Engineer: The target is the molybdopterin synthase sulfur carrier subunit from Acetobacter: MSADVTVLYFAALRERMGRSRDILTLSENTRTVGALLMERRKVDPTLDAALSGPGTLRVAVNRQLSDLSAPVQAGDEVAVFPPMTGG

The starting binder is a 119-residue nanobody: EVQLVESGGGLVQAGGSLRLFCAASGFSVSGYDMAWLRQAPGKRREWVALITTAGTLFYAKSVKDRFTISRDNAKNTVSLQMNSLKPEDTAIYFCAKEDYGEDTSTVSWGQGTQVTVSS

Predicted complex (target, then binder):
Amino acid sequence: MSADVTVLYFAALRERMGRSRDILTLSENTRTVGALLMERRKVDPTLDAALSGPGTLRVAVNRQLSDLSAPVQAGDEVAVFPPMTGG
Amino acid sequence: EVQLVESGGGLVQAGGSLRLFCAASGFSVSGYDMAWLRQAPGKRREWVALITTAGTLFYAKSVKDRFTISRDNAKNTVSLQMNSLKPEDTAIYFCAKEDYGEDTSTVSWGQGTQVTVSS
């Protein structure tokens, strides 16, 4: 079964990406949020640039605040926010 | 000058409710993603709730269905309604402004308000 995940870009990421979402296909090597994003960054230089920089990358899976180690499954919604530093 | 002032914390028994308030000055809460974080003794600071400029809501798993973040643009405040409180909710709660700059994104928070939940 094809395993698709919807990635939603929030805050300034939407503007940096020029789009609000992407549909990404899971593979055996992309079962966490971090792995999924890392694989996409290899082929999407806009995303790679948008997620680069100092700070902590914050994500959510199905509206639940998480981190990059969170598992992802087909049909999940992954929200991504720009990296942030504390002030 | 950007300022965030949290209030509404206190001592409450398990099962009780509290409502936290965050008064913002120096910026409009409607223009930024706003969040609540908390830090329990000996623990890392954790994100509790987030409301985006578009009004999309995000919650930590531990507080989902018990806490509600809201924003009042007219009063320039953000609130956190906390129901069915548990001792593990004991923490200093911080209101945060998330500032997404061109090259660097930062988070700023206030001094915090203590919430203590007794069993």
């Amino acid at each position: 079964m094809s395993a698709d995940v919807t990635v939603l870009y929030f805050a300034a990421l939407r503007e940096r990406m020029g789009r609000s979402r992407d549909i990404l296909t899971l593979s055996e090597n992309t079962r966490t949020v971090g792995a999924l994003l890392m694989e996409r960054r290899k082929v999407d230089p806009t995303l790679d640039a948008a997620l680069s920089g100092p700070g902590t990358l914050r994500v959510a899976v199905n509206r639940q605040l998480s981190d990059l180690s969170a598992p992802v499954q087909a049909g999940d919604e992954v929200a991504v926010f720009p990296p942030m530093t504390g002030g | 000058e950007v300022q965030l002032v949290e209030s509404g914390g206190g001592l409450v028994q398990a099962g009780g409710s509290l409502r936290l308030f965050c008064a913002a000055s120096g910026f409009s809460v409607s223009g930024y993603d706003m969040a609540w974080l908390r830090q329990a003794p000996g623990k890392r600071r954790e994100w509790v709730a987030l409301i985006t400029t578009a009004g999309t809501l995000f919650y930590a798993k531990s507080v989902k269905d018990r806490f509600t973040i809201s924003r009042d643009n007219a009063k320039n405040t953000v609130s956190l309604q906390m129901n069915s409180l548990k001792p593990e909710d004991t923490a200093i709660y911080f209101c945060a402004k998330e500032d997404y700059g061109e090259d660097t994104s930062t988070v700023s928070w206030g001094q915090g308000t203590q919430v203590t939940v007794s069993s």

Where does it sit?

Analyst: It covers a hydrophobic patch around target Phe10, Leu65 and Phe81, bordered by arginines, and the target's tail from Pro82 to Gly87. The binder's CDR2 loop lies on the patch, while CDR3 follows the tail and forms backbone hydrogen bonds with target Thr85. Numbering is sequential along each chain, without an antibody scheme. All structures and outcomes here are computed, with no measurements behind them.

Engineer: With that as the baseline, characterise the effect of Phe58→Leu/Ser105→Thr on binding.

Analyst: Predicted binding suffers badly. In the baseline, binder Phe58 nestles among target Phe10, Ala60, Arg63, Leu65, Ala79 and Phe81, while binder Ser105 touches target Met84 and hydrogen-bonds to Thr85. The variant cannot be placed reliably, so there are no new contacts to read, and this step alone cannot separate the mutations.

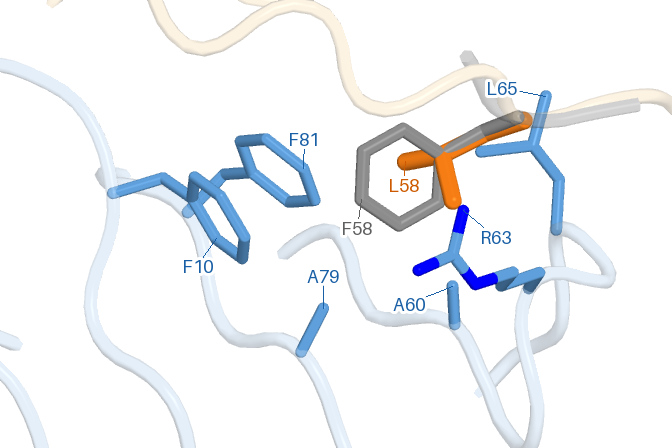
Phe58→Leu beside target Phe10, Arg63, Leu65 and Phe81, with the old side chain gray, the new one orange and target residues blue. These views use one predicted model apiece and draw its polar contacts as dashes; only those that persist from model to model count as bonds in the text.

Engineer: Should I prioritize Phe58→Leu by itself?

Analyst: No, predicted binding falls sharply, again without a dependable pose, so this mutation is enough to do the damage. Leucine is hydrophobic too, but it probably cannot fill the space that the broad aromatic ring occupies between target Phe10 and Phe81.

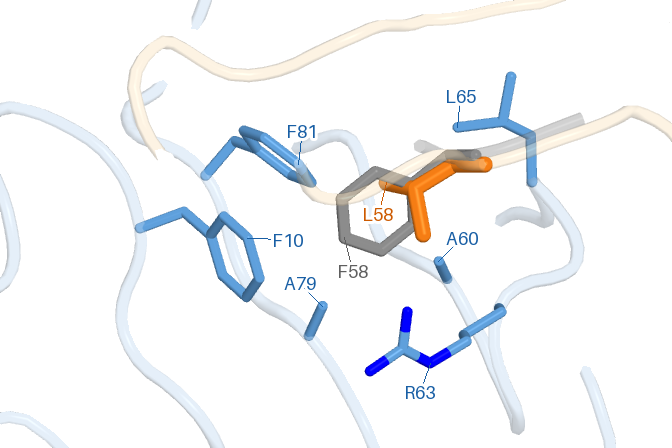
Phe58→Leu among target Phe10, Ala60, Arg63, Leu65, Ala79 and Phe81.

Engineer: Is Ser105→Trp something I'd regret ordering?

Analyst: Probably; modelled binding gets worse. This CDR3 residue now reaches target Ala11, Arg58, Pro82 and Pro83 as well as Met84, but loses its backbone-to-backbone bond with target Thr85. Binder Glu98 and Tyr100 leave target Met84 as binder Trp47 and Val107 meet it. The bulky ring seems to rearrange the loop at a cost that even a new salt bridge, from binder Asp103 to target Arg16, does not repay.

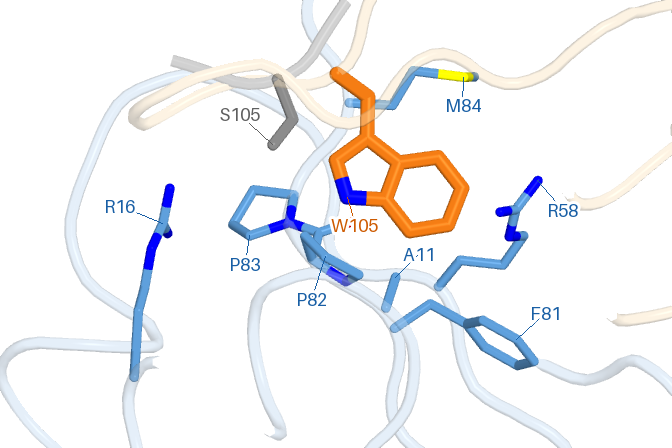
Ser105→Trp with target Ala11, Arg16, Arg58 and Phe81 through Met84.

Engineer: What does Ala54→Glu do to binding?

Analyst: Predicted binding improves, and this becomes the baseline. The alanine in CDR2 has no lasting contact, whereas glutamate forms a salt bridge with target Arg14. Pairing with that positive charge plausibly outweighs the lost contact between binder Val107 and target Gly86.

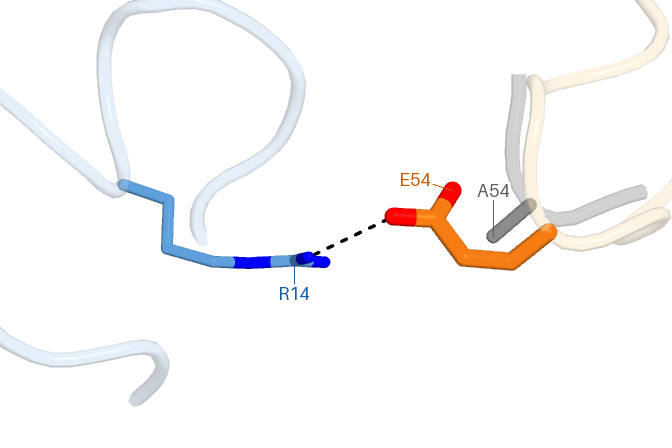
Ala54→Glu beside target Arg14.

Engineer: Does Tyr59→Phe deserve priority?

Analyst: Not particularly; expected binding is about the same, and the baseline keeps tyrosine. Either residue hydrogen-bonds through its backbone to the backbone of target Arg63 and Leu65, which suggests that the tyrosine hydroxyl contributes little.

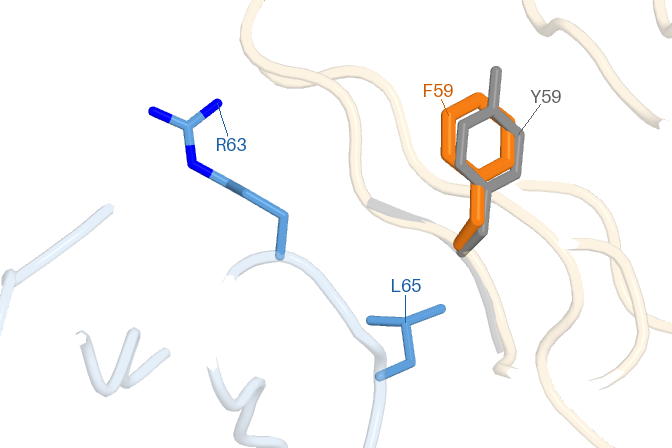
Tyr59→Phe beside target Arg63 and Leu65.

Engineer: Would I regret ordering Thr106→Ser?

Analyst: Not really; computed binding is essentially unchanged, so the baseline stays. Both residues only graze target Met84 and Thr85, leaving threonine's methyl group little apparent role. Binder Ser105 gains a hydrogen bond to the backbone of target Pro83, without evident benefit.

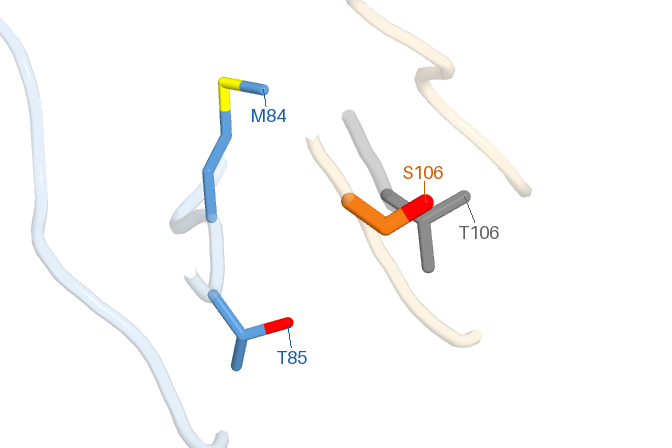
Thr106→Ser beside target Met84 and Thr85.

Engineer: Characterise the effect of Thr52→Val/Thr56→Asp.

Analyst: Binding is predicted to improve, and both mutations join the baseline. Binder Val52 rests on target Phe10 as threonine does, but offers the ring a methyl in place of a hydroxyl. Binder Asp56 keeps the contact with target Arg63 and adds a salt bridge to it, and both Asp56 and binder Glu54 now touch target Phe10. Better hydrophobic and charge matching may each help, though this step cannot divide the credit.

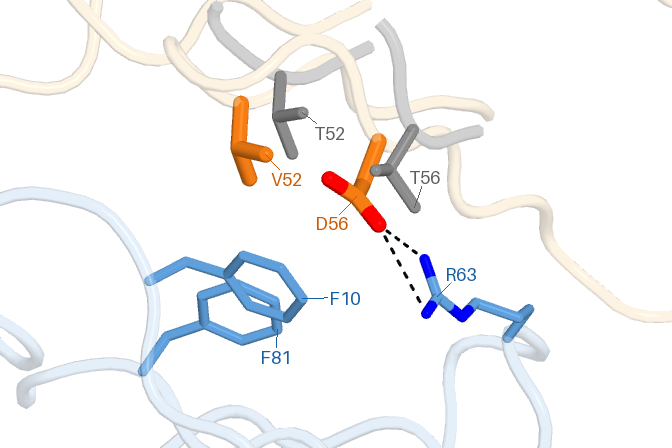
Thr52→Val/Thr56→Asp with target Phe10, Arg63 and Phe81.

Engineer: Should I prioritize Glu54→Met/Tyr59→Leu?

Analyst: No, modelled binding falls steeply. Binder Glu54 has a salt bridge to target Arg14, packing against Phe10 and a hydrogen bond to the Ala11 backbone; neutral methionine merely brushes Arg14. Binder Leu59 keeps the backbone bonds to target Arg63 and Leu65. The lost charge pair is the most visible explanation, but removing the tyrosine ring may also matter.

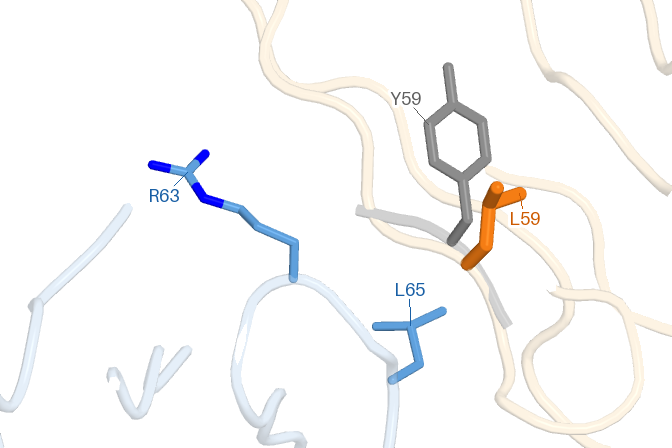
Tyr59→Leu beside target Arg63 and Leu65.

Engineer: Is Asp33→Leu/Asp103→Tyr an order I'd regret?

Analyst: No, it improves predicted binding and becomes the baseline. In CDR1, Asp33 hardly reaches target Ala11, while leucine settles against both Ala11 and Phe81. Binder position 103 goes from no stable contact to skimming target Arg16. The gain comes although binder Glu98 and Tyr100 lose their polar bonds to target Arg58. Covering nonpolar surface with leucine is the likelier cause, though the mutations arrive together.

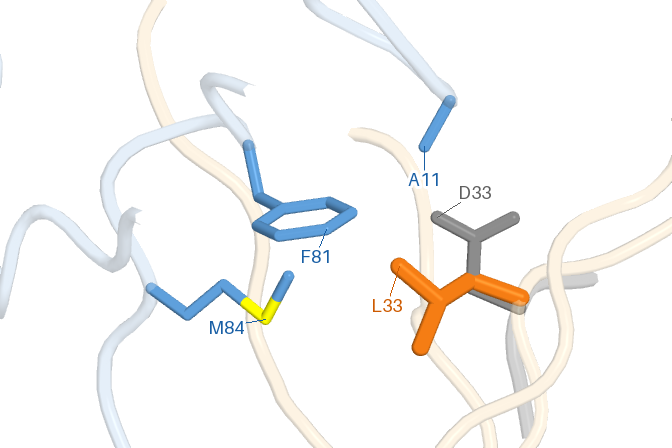
Asp33→Leu with target Ala11, Phe81 and Met84.

Engineer: How does Leu50→Phe/Leu57→Gln affect binding?

Analyst: Computed binding suffers greatly. Binder Phe50 keeps leucine's contacts with target Leu65 and Phe81 and adds Arg58, while binder position 57 stays at the fringe of target Arg63. Binder Glu98 regains its salt bridge, but Leu33 loses target Ala11, and binder Val107 loses its backbone bond to target Thr85. The larger ring may push its neighbours out of place, although the glutamine could share the blame.

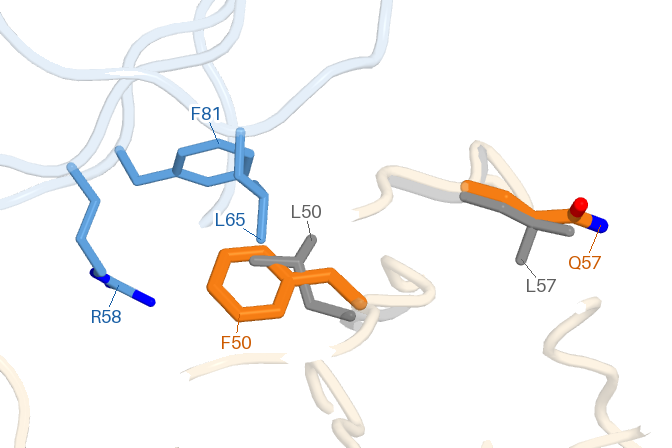
Leu50→Phe/Leu57→Gln with target Arg58, Leu65 and Phe81.

Engineer: Should Phe58→Leu/Tyr103→Gln be high on my list?

Analyst: No, expected binding drops heavily, and no trustworthy pose emerges. Binder Tyr103 has only a glancing contact with target Arg16 to lose, whereas binder Phe58 sits in the hydrophobic patch. Since Phe58→Leu alone has the same effect on the starting design, it is the probable cause.

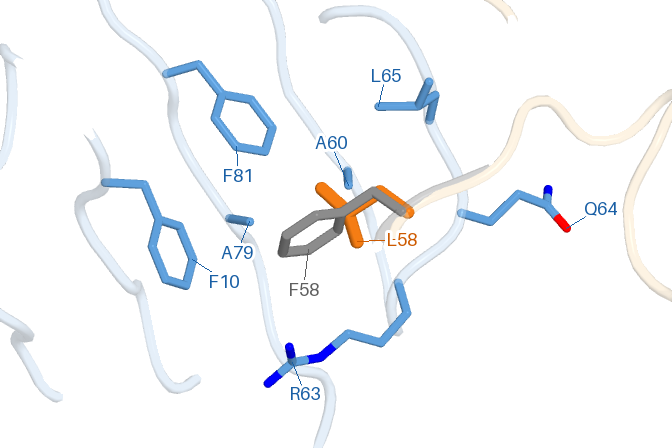
Phe58→Leu, with the variant laid onto the earlier design's pose, near target Phe10, Arg63, Leu65 and Phe81.

Engineer: Would I regret Glu54→Gly/Asp56→Thr/Tyr103→Asp?

Analyst: Probably; predicted binding gets much worse. Binder Gly54 loses the salt bridge to target Arg14, and binder Thr56 still touches target Arg63 but cannot pair with its charge. Neither retains contact with target Phe10. Binder position 103 remains marginal at target Arg16, so stripping both acids from CDR2 is the likely explanation.

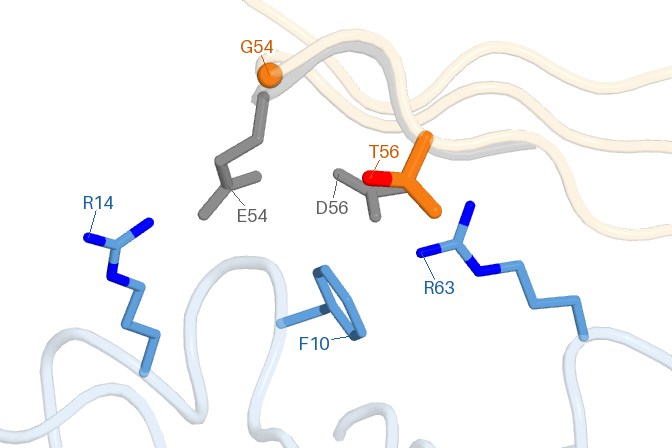
Glu54→Gly/Asp56→Thr with target Phe10, Arg14 and Arg63.

Engineer: Characterise Tyr103→Asp/Thr106→Ser/Val107→Leu.

Analyst: Modelled binding improves, and all three enter the baseline. Binder Leu107 keeps valine's contact with target Met84 and backbone bond to Thr85, trading a backbone bond to target Gly87 for packing against Gly86. Binder Ser106 sits more closely on target Thr85, while binder Asp103 only skims target Arg16, like tyrosine. Thr106→Ser alone is neutral on an earlier baseline, which hints that leucine's longer reach helps, but nothing isolates it.

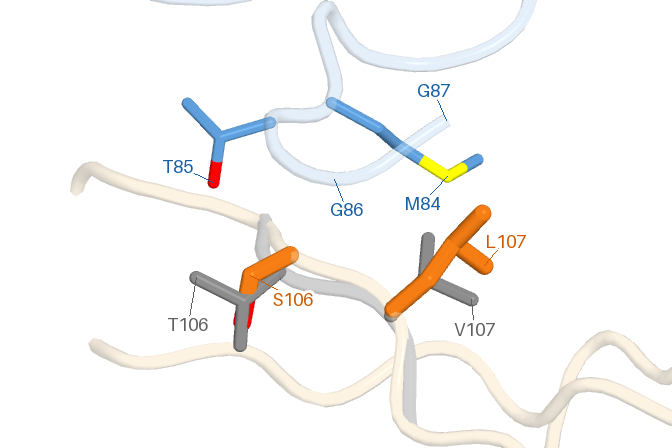
Thr106→Ser/Val107→Leu along target Met84, Thr85, Gly86 and Gly87.

Engineer: Should I prioritize Tyr59→Val/Asp103→Trp?

Analyst: No, predicted binding falls. Binder Val59 preserves the backbone bonds to target Arg63 and Leu65, and binder Trp103 stays as peripheral to target Arg16 as aspartate. Binder Lys64 replaces Lys61 against target Gln64. These contacts do not explain the decline.

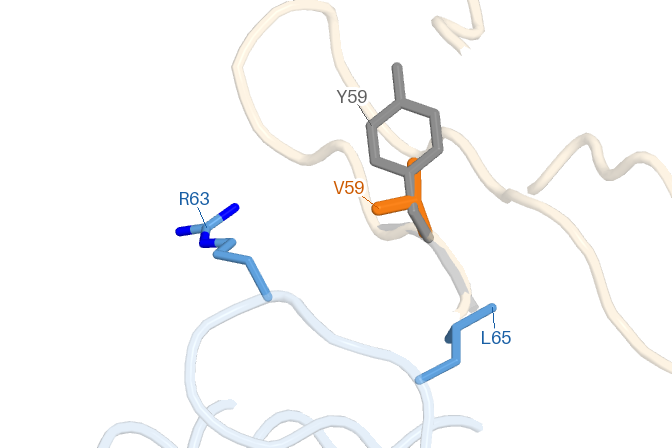
Tyr59→Val beside target Arg63 and Leu65.

Engineer: Is Leu33→Asp/Ser105→Thr something I'd regret?

Analyst: Probably; computed binding is far weaker. Binder Leu33 lies against target Ala11, Phe81 and Met84, whereas aspartate scarcely meets Ala11. Binder Thr105 holds target Met84 and Thr85 but loses serine's contact with Pro82 and hydrogen bond to Arg16. Binder Gly101 and Thr104 also release that arginine. A charge beside nonpolar surface and an extra methyl in a close-fitting loop could both contribute.

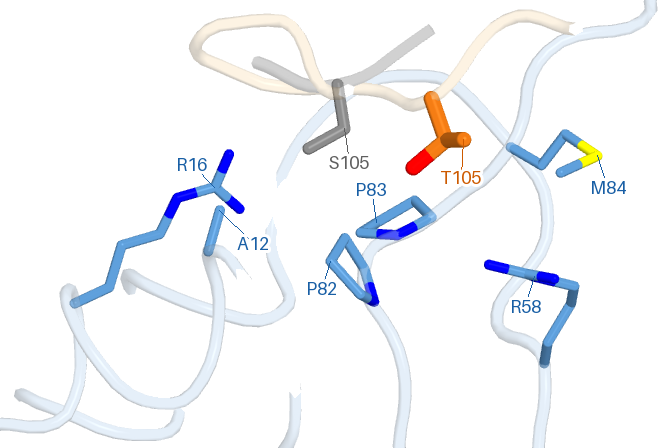
Ser105→Thr with target Ala12, Arg16, Arg58 and Pro82 through Met84.

Engineer: What is the effect of Val52→Ile/Glu102→Asp?

Analyst: Predicted binding suffers severely. Binder Val52 touches target Phe10 and Phe81, but isoleucine keeps only Phe10, which binder Glu54 and Asp56 both lose. In CDR3, positions 101 and 102 lose their backbone hydrogen bonds to target Arg16. Each mutation changes the side chain by just one carbon, yet both loops appear disturbed, and either could be responsible.

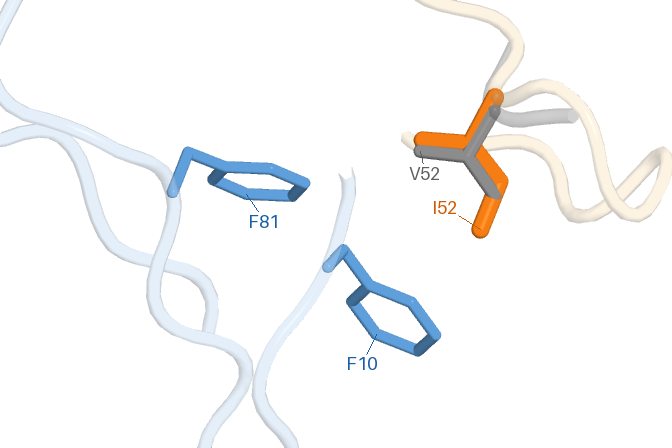
Val52→Ile beside target Phe10 and Phe81.

Engineer: Is Glu102→Gly/Asp103→Tyr/Ser105→Ala worth prioritizing?

Analyst: No, expected binding falls. Binder Gly102 keeps its backbone bond to target Arg16, and binder Tyr103 now leans on target Arg16 and Ala49. Binder Ala105 bonds to the backbone of target Pro83 and Thr85, but lacks serine's hydrogen bond to Arg16 and its packing against Pro82 and Met84. Binder Gly101 and Thr104 lose their bonds to that arginine too, so the thinner polar network may outweigh the added packing.

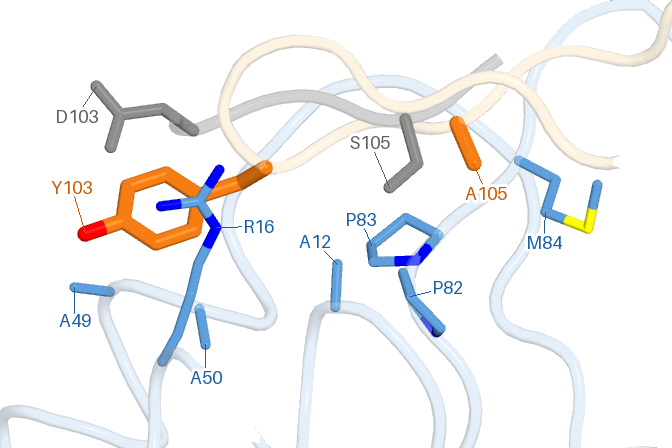
Asp103→Tyr/Ser105→Ala with target Arg16, Ala49 and Pro82 through Met84.

Engineer: Would I regret ordering Leu107→Ile?

Analyst: Not really; modelled binding is about unchanged, and the baseline keeps leucine. Isoleucine retains the contact with target Met84 and the backbone bond to Thr85. It loses target Gly86, and binder Ser106 loosens from target Thr85, suggesting that those contacts matter little.

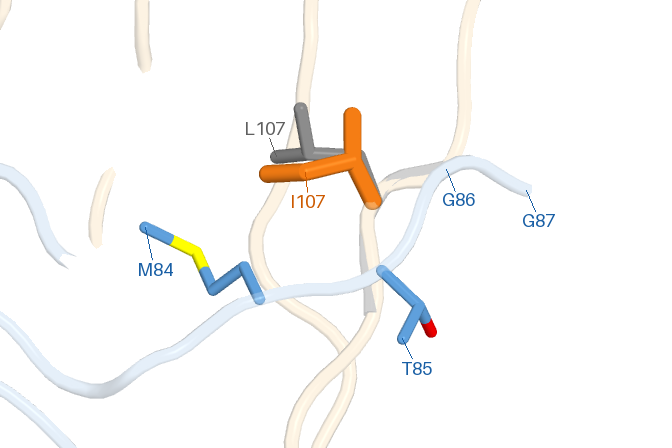
Leu107→Ile along target Met84, Thr85, Gly86 and Gly87.

Engineer: Which design comes out best overall?

Analyst: The one carrying Asp33→Leu/Thr52→Val/Ala54→Glu/Thr56→Asp/Thr106→Ser/Val107→Leu, with position 103 back at its original aspartate. It is predicted to bind far better than the start, with a confidently modelled interface. Its sequence is: EVQLVESGGGLVQAGGSLRLFCAASGFSVSGYLMAWLRQAPGKRREWVALIVTEGDLFYAKSVKDRFTISRDNAKNTVSLQMNSLKPEDTAIYFCAKEDYGEDTSSLSWGQGTQVTVSS

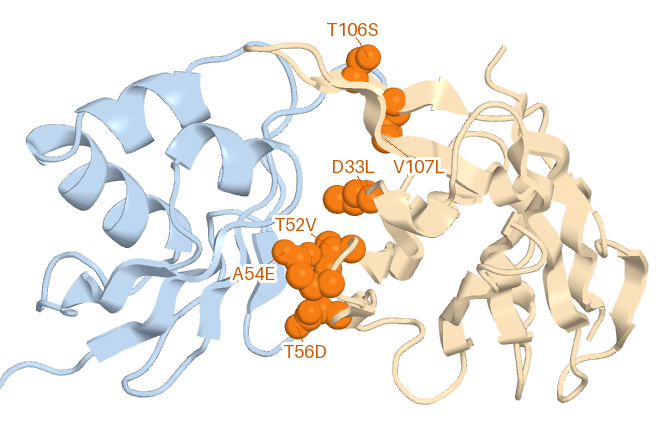
The whole final complex, with the target pale blue, the binder pale orange and the side chains that differ from the start as orange spheres.

Engineer: So what does this target want from a binder?

Analyst: The predictions favor a closely fitted hydrophobic centre over target Phe10, Leu65 and Phe81. That means aromatic Phe58 on the binder, supported by Leu33, Leu50 and Val52. At the rim they favor acids that reach arginines: binder Glu54 for target Arg14 and, on evidence from combined mutations, binder Asp56 for target Arg63.

In CDR3 they favor small, polar Ser105, a backbone able to hydrogen-bond to target Arg16 and Thr85, and leucine or isoleucine at 107 against target Met84. Binder position 59 makes its bonds through the backbone and accepts tyrosine or phenylalanine; aliphatic replacements appear only in poorer combinations.

They argue against leucine at binder position 58, tryptophan at 105 and removing the CDR2 acids. Less certainly, since other mutations come along, they disfavor aspartate at 33 and extra bulk at 50 or 52. A larger side chain that touches more of the target can still lower predicted binding, apparently by displacing contacts that already fit.